User: How can a nanobody grip a beta sheet where greasy side chains lie among charged ones, so that covering the first risks stripping water from the second? The target is small ribosomal subunit protein bS6 from Desulfuromonas.

Target: MRTYETIYIVHPEIVGDGYQAIVEKFKGILEGLKANVLKVDEWGTRKLAYPVKKQGRGTYVLMAYEAAADVIAELERRMRINENVIKFQTVLLENGYQETVPAAGETEGAEDVEEEVEDNE

Starting nanobody: QVQLVESGGGSVQAGGSLRLSCAASGSISSYNVMGWFRQAPGKEREGVAALMTFFGPIYYADSVKGRFTVSLDNAKNTVYLQMNSLKPEDTALYYCAARKSYGRRFLSESSYAYWGQGTQVTVSA

Predicted starting complex, target first:
Amino acid sequence: MRTYETIYIVHPEIVGDGYQAIVEKFKGILEGLKANVLKVDEWGTRKLAYPVKKQGRGTYVLMAYEAAADVIAELERRMRINENVIKFQTVLLENGYQETVPAAGETEGAEDVEEEVEDNE
Amino acid sequence: QVQLVESGGGSVQAGGSLRLSCAASGSISSYNVMGWFRQAPGKEREGVAALMTFFGPIYYADSVKGRFTVSLDNAKNTVYLQMNSLKPEDTALYYCAARKSYGRRFLSESSYAYWGQGTQVTVSA
């Protein structure tokens, strides 16, 4: 069992119940594969640094979880075939999940800052 | 193991510009968030800007928004901080930082695992 994060981007036209169904679907896939889901962080719709499938915006979802390595392959396989997931990526956290937990006495703030000035390559 | 090396610091007059570079000695694809921090004498280190390499987003502190621009050159494994319209208040030791986690708190130093040694920026009145 190791700690992973999977971040994925949902097509921005998928909203409401359709969007919620996607979030629950992938959380359910992890749970069905016996992963320990630590966090599902929904960032909302954001401007992309580069267009993906002709979209300039996308809805970001982060899942943090503990799982056996073979769970990643199956999760990503199911994401790859989903037409409403335009991009995804998984990272192994070799030092565990605690990197994203606020320090004692800190509040995990809203970090939704303006993205209007971009200079990405 | 990745090491981060900052360069481009120096002294400029108020209103001037500098471009800082952060070179990663390993594969930058192993790190998913790159951040710039600064520490003025007698003050706590504060977040300046951050870039998530998974198709954005980019974050800036309010004090630098509109004046500083962060960018990434994947081919050179280098992150840049273009600093324009510099003020004496921007005088600080500037650090590059990196992490693997995609989690939020992009301008919180406690969320970053890897740090450079820093490069000095001095802005004269």

Model: It has to match nonpolar surfaces while giving buried polar groups a partner, here mainly through its CDR2 and CDR3 loops. All structures and binding outcomes that follow are computed, not measured. Numbering runs sequentially along each chain, without an antibody scheme.

User: Each design alters the parent, the best binder so far. What about asparagine 32 to tyrosine in CDR1, with phenylalanine 54 to leucine in CDR2?

Model: This ranks lower. In the parent, Asn32 grazes target Gln89 and Val91, while Phe54 lies against a patch including target Ile7, Ile9 and Tyr60. Leucine might cover less of it, but the new complex cannot be placed reliably, and neither substitution is isolated.

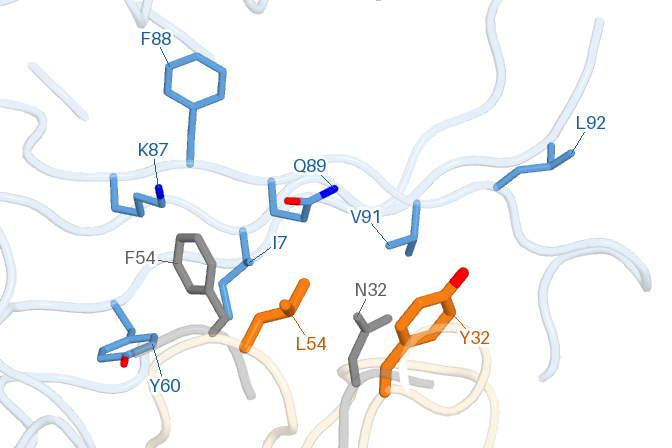
Asparagine 32 to tyrosine and phenylalanine 54 to leucine near target Ile7, Tyr60 and Gln89, with old side chains gray, new ones orange and target residues blue. These views use one predicted model apiece and draw its polar contacts as dashes; the discussion ignores those that don't recur across predictions.

User: In CDR3, tyrosine 102 to histidine and glycine 103 to proline?

Model: The pair is predicted to bind far worse, with no dependable pose. The parent's Tyr102 rests on target Ile7, Gln89 and Val91, and its backbone hydrogen-bonds to target Glu5. Histidine is more polar and proline restricts the backbone, so either could disturb this fit.

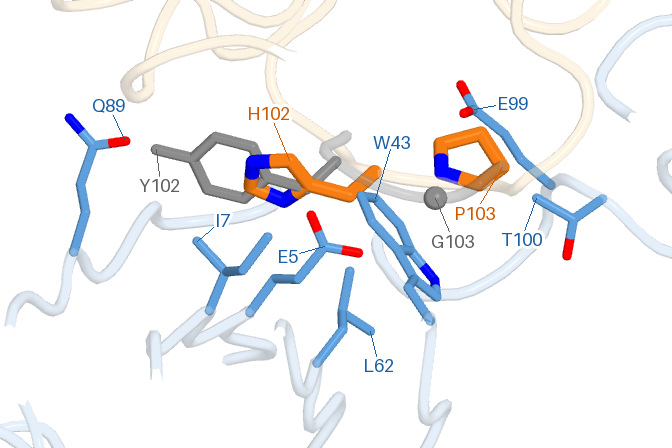
Tyrosine 102 to histidine and glycine 103 to proline, near target Glu5, Ile7 and Gln89.

User: Isoleucine 58 to serine in CDR2, with glycine 103 to valine?

Model: The design ranks far lower, and its placement is uncertain. Both original residues only brush the target, Gly103 at target Glu5 and Leu62. Perhaps the loop needs glycine's small size or flexibility, although the second substitution clouds that inference.

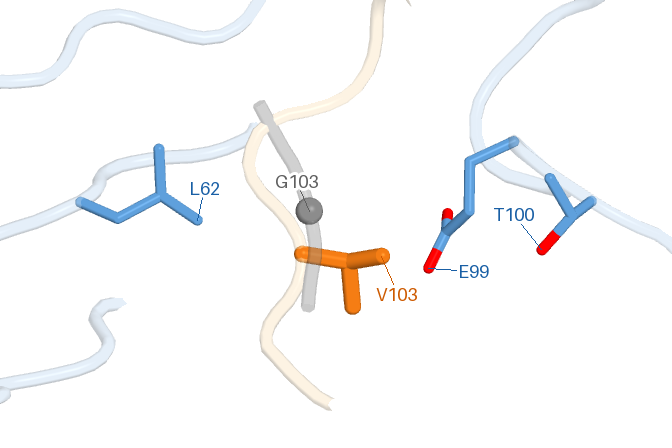
Glycine 103 to valine, near target Leu62 and Thr100.

User: Proline 57 to aspartate, in CDR2?

Model: It is predicted to bind better and becomes the parent. Proline only skims target Trp43, whereas aspartate lies against target Tyr60 and hydrogen-bonds to it, a plausible source of the gain. The binder also shifts, with its Phe55 reaching target Ile7 as its Met52 and Phe54 leave that residue.

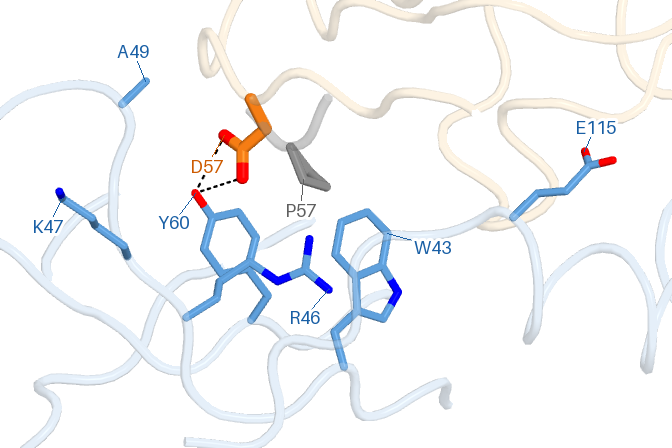
Proline 57 to aspartate, near target Trp43 and Tyr60.

User: Arginine 105 to glycine and serine 111 to threonine, both in CDR3?

Model: Together they rank higher, and both carry forward. Glycine gives up arginine's hydrogen bond to the target's Glu99 backbone. Threonine, with its extra methyl, settles against target Thr100, where serine has no lasting contact. In the shifted pose, the backbone of binder Arg104 also bonds to Thr100. The credit cannot be divided.

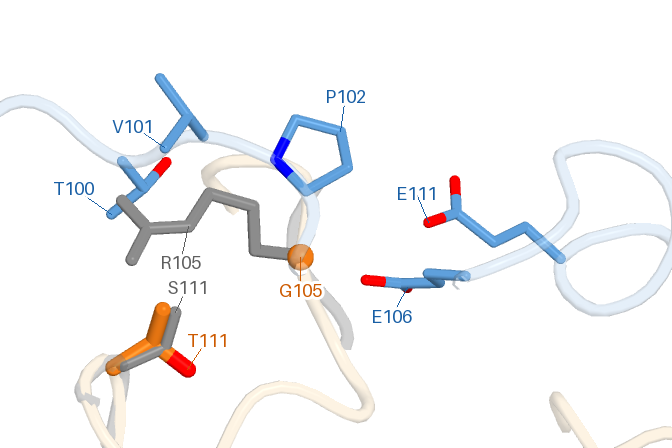
Arginine 105 to glycine and serine 111 to threonine near target Thr100 and Pro102, with the old binder overlaid on the new pose.

User: Phenylalanine 55 to leucine in CDR2, with arginine 104 to histidine in CDR3?

Model: Predicted binding is much worse. Leucine keeps target Ile7 and Lys87 and adds Tyr60, but loses Ile9 and Gln89. Arginine's salt bridge to target Asp41 becomes a hydrogen bond from the shorter, mostly neutral histidine. Either change could be costly.

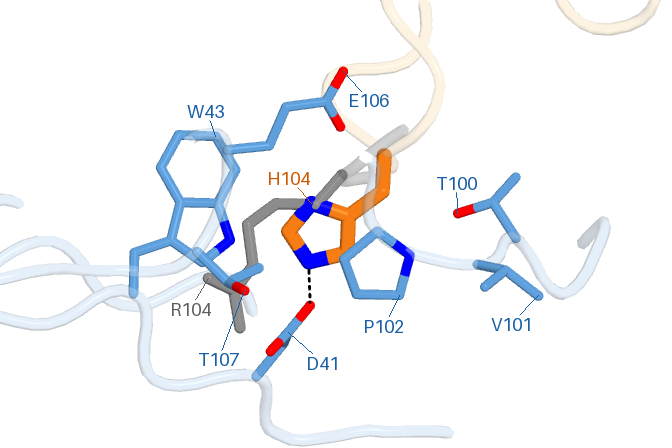
Arginine 104 to histidine, near target Asp41 and Trp43.

User: Serine 108 to arginine, in CDR3?

Model: The ranking is essentially unchanged, so the parent stays. Serine makes no persistent contact, while arginine hydrogen-bonds to the target's Val101 backbone and touches its Ala103. Pinning down a long, flexible side chain may cost what these contacts earn.

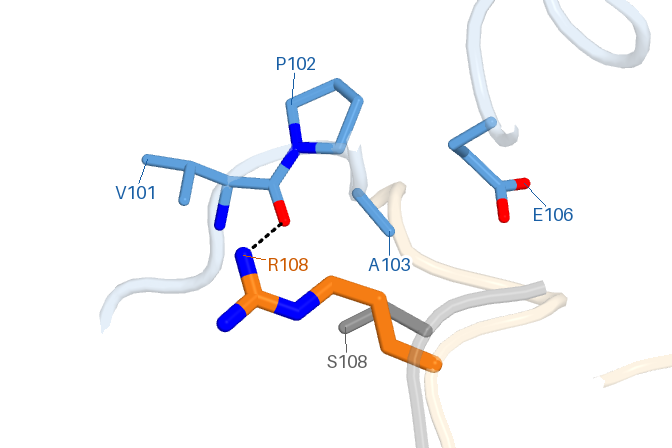
Serine 108 to arginine, near target Val101 and Ala103.

User: Phenylalanine 106 to alanine, in the same loop?

Model: That ranks far lower. The phenyl ring lies against target Trp43, and alanine's methyl keeps no hold on the target. As the only substitution here, it suggests that covering this tryptophan matters greatly, though the ring may also support its own loop.

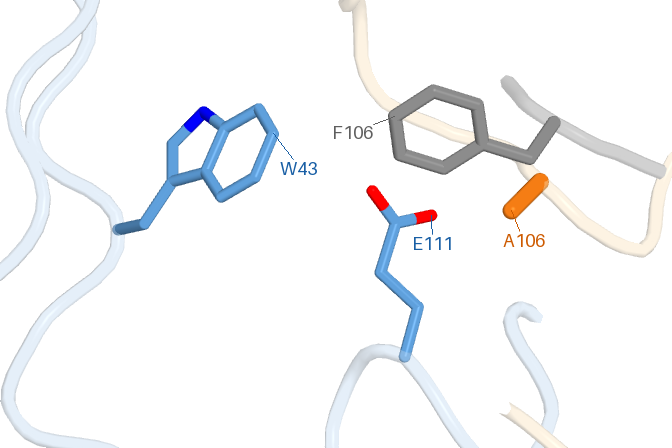
Phenylalanine 106 to alanine, near target Trp43.

User: Phenylalanine 55 to leucine with tyrosine 59 to asparagine, both in CDR2?

Model: This combination is predicted to bind far worse. The pose moves, and leucine touches target Ile7, Ile9 and Tyr60 but misses Lys87 and Gln89. Asparagine loses tyrosine's contact with target Ala110. Both designs with Leu55 fare badly, hinting that the broad ring matters, but each carries another substitution.

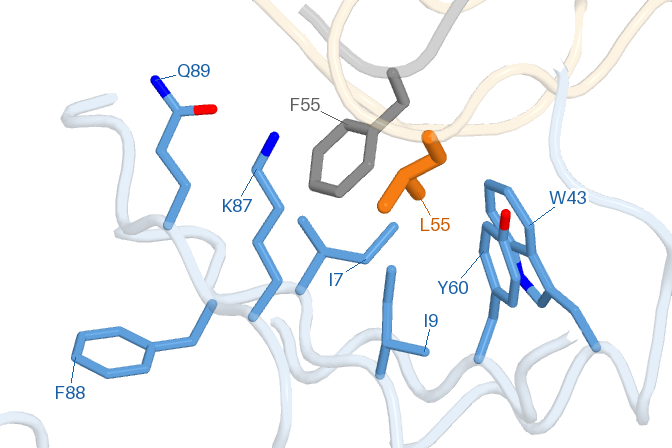
Phenylalanine 55 to leucine, near target Ile7, Ile9 and Lys87.

User: Isoleucine 58 to glutamine and arginine 104 to leucine?

Model: The result ranks lower. Leucine still meets target Trp43 but cannot form a salt bridge with target Asp41. That seems the likelier cause, since binder Ile58 has only a glancing contact to lose, although the pose also shifts.

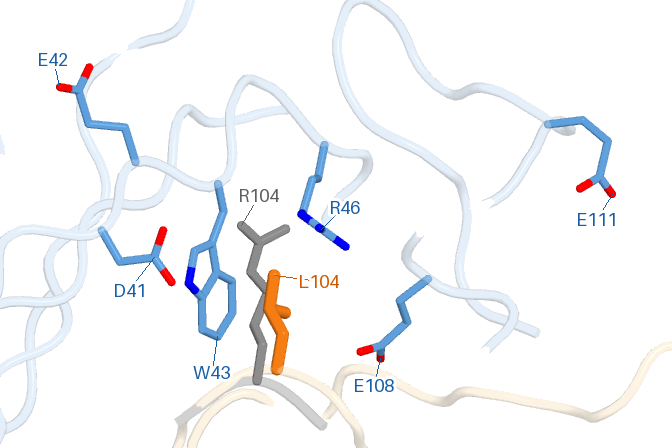
Arginine 104 to leucine, near target Asp41 and Trp43.

User: Tyrosine 102 to leucine?

Model: Leucine is predicted to bind better, making this the new parent. It retains the backbone bond to target Glu5 and the packing against target Ile7, Gln89 and Val91. Tyrosine's hydrogen bond to Gln89 disappears, so it is apparently dispensable. A compact nonpolar side chain may fit more comfortably, but the contacts alone do not explain the gain.

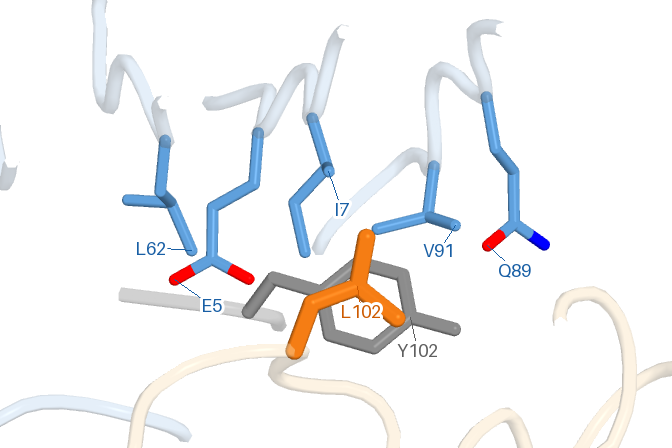
Tyrosine 102 to leucine, near target Ile7, Gln89 and Val91.

User: Asparagine 32 to tyrosine on its own?

Model: It ranks below the parent. Asparagine sits against target Val91, whereas tyrosine finds no stable contact, and binder Ser101 loses its hydrogen bond to target Glu5. The bulky ring may unsettle neighboring CDR3.

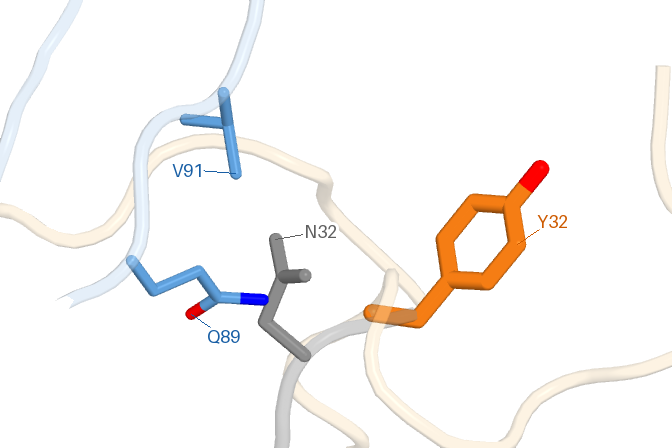
Asparagine 32 to tyrosine, near target Gln89 and Val91.

User: Aspartate 57 back to proline?

Model: The reversal is predicted to bind much worse. Proline touches target Trp43 and Tyr60 but cannot replace aspartate's hydrogen bond. The binder shifts, and its Leu102 leaves target Gln89. Both the missing bond and the stiffer backbone may contribute.

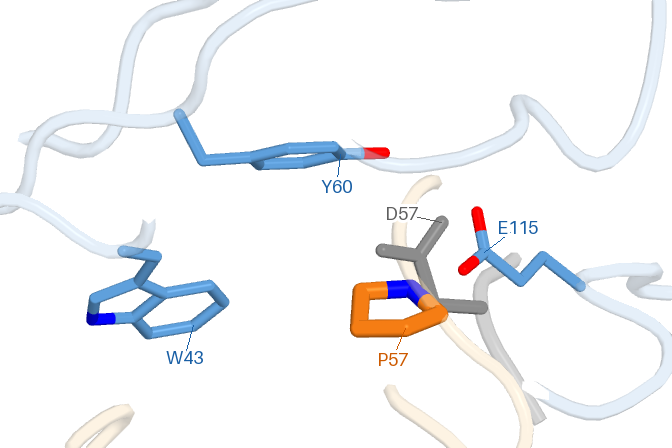
Aspartate 57 to proline near target Trp43 and Tyr60, with the old binder overlaid on the new pose.

User: And aspartate 57 to threonine?

Model: Threonine ranks lower. Despite its hydroxyl, it merely grazes target Ala49 and Tyr60 in a shifted pose. Polarity alone seems insufficient: aspartate's reach and charge probably make it the better partner for the tyrosine.

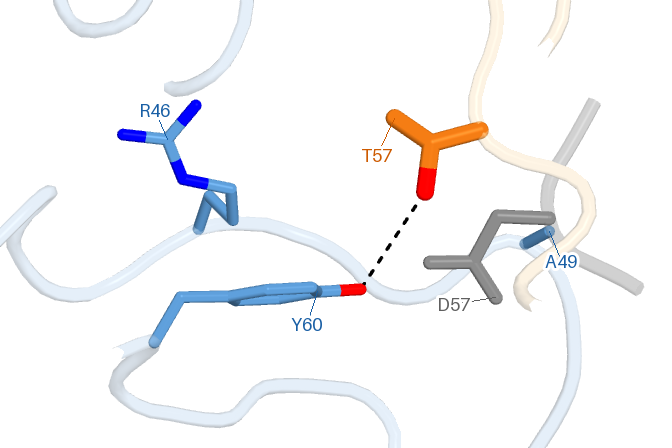
Aspartate 57 to threonine, near target Ala49 and Tyr60.

User: Arginine 104 to asparagine?

Model: Predicted binding worsens. Asparagine stays against target Trp43 as the pose moves, but the salt bridge to target Asp41 is gone. Arginine's closeness to the positive target Arg46 goes too, so the bridge appears to outweigh that repulsion.

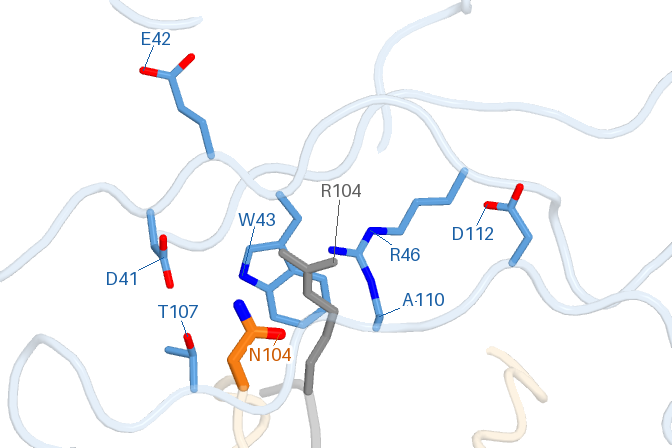
Arginine 104 to asparagine, near target Asp41, Trp43 and Arg46.

User: Phenylalanine 55 to isoleucine with aspartate 57 to tyrosine?

Model: These rank far lower. Isoleucine keeps most of the ring's partners, trading target Gln89 for Phe88. Tyrosine spreads over target Trp43, Arg46 and Tyr60 without aspartate's hydrogen bond. New backbone bonds form in the shifted pose, yet apparently cannot compensate for one or both substitutions.

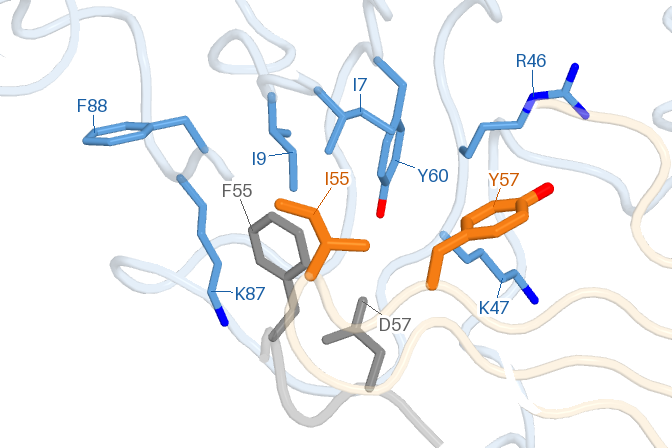
Phenylalanine 55 to isoleucine and aspartate 57 to tyrosine, near target Ile7, Arg46 and Tyr60.

User: Phenylalanine 54 to leucine with arginine 104 to tyrosine?

Model: This design is predicted to bind far worse. Leucine preserves contact with target Lys87 and Gln89. Tyrosine lies against target Asp41 and Trp43 but offers no positive charge. The lost salt bridge fits the other replacements of binder Arg104, though Leu54 may share the blame.

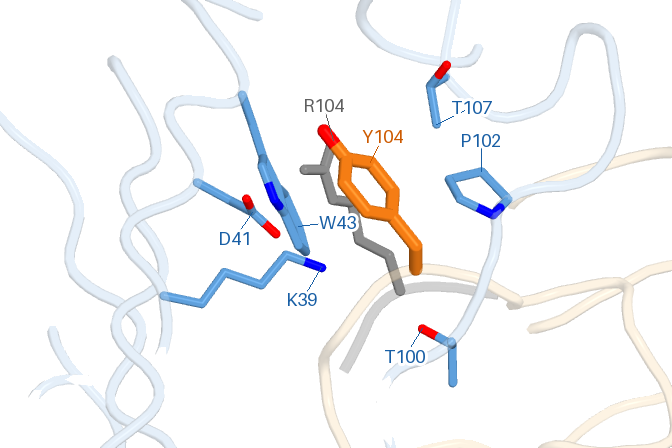
Arginine 104 to tyrosine near target Asp41 and Trp43, with the old binder overlaid on the new pose.

User: Which design comes out best, and what does this target want?

Model: The best carries proline 57 to aspartate, tyrosine 102 to leucine, arginine 105 to glycine and serine 111 to threonine. It is predicted to bind far better than the start, with a confidently modelled interface.

Its sequence: QVQLVESGGGSVQAGGSLRLSCAASGSISSYNVMGWFRQAPGKEREGVAALMTFFGDIYYADSVKGRFTVSLDNAKNTVYLQMNSLKPEDTALYYCAARKSLGRGFLSESTYAYWGQGTQVTVSA

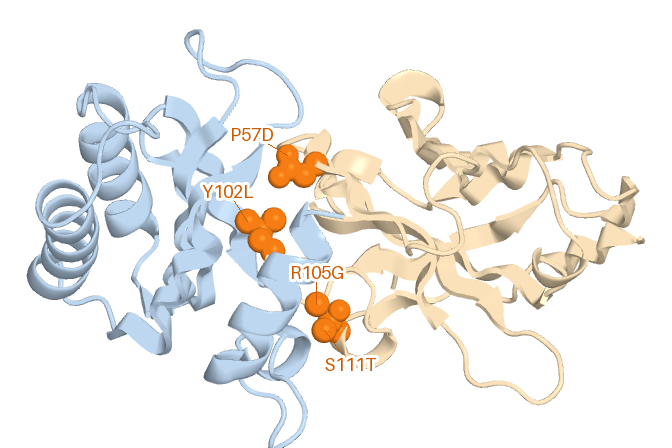
The final complex, with the target pale blue, the binder pale orange and side chains differing from the start as orange spheres.

The predictions favor nonpolar cover of the sheet: binder Leu102 on target Ile7 and Val91, and the ring of binder Phe106 on target Trp43. They also favor specific polar partners, with binder Asp57 bonding to target Tyr60 and binder Arg104 pairing with target Asp41. Binder Ser101 and Lys100 engage target Glu5 and Glu94, but are untested.

Keeping binder Phe54, Phe55 and Gly103 looks prudent, though none is varied alone. On the binder, the predictions argue against tyrosine at 32, proline or threonine at 57, losing the positive charge at 104, and trimming the ring at 106. Extra contacts elsewhere do not reliably make up for losing these well-matched partners.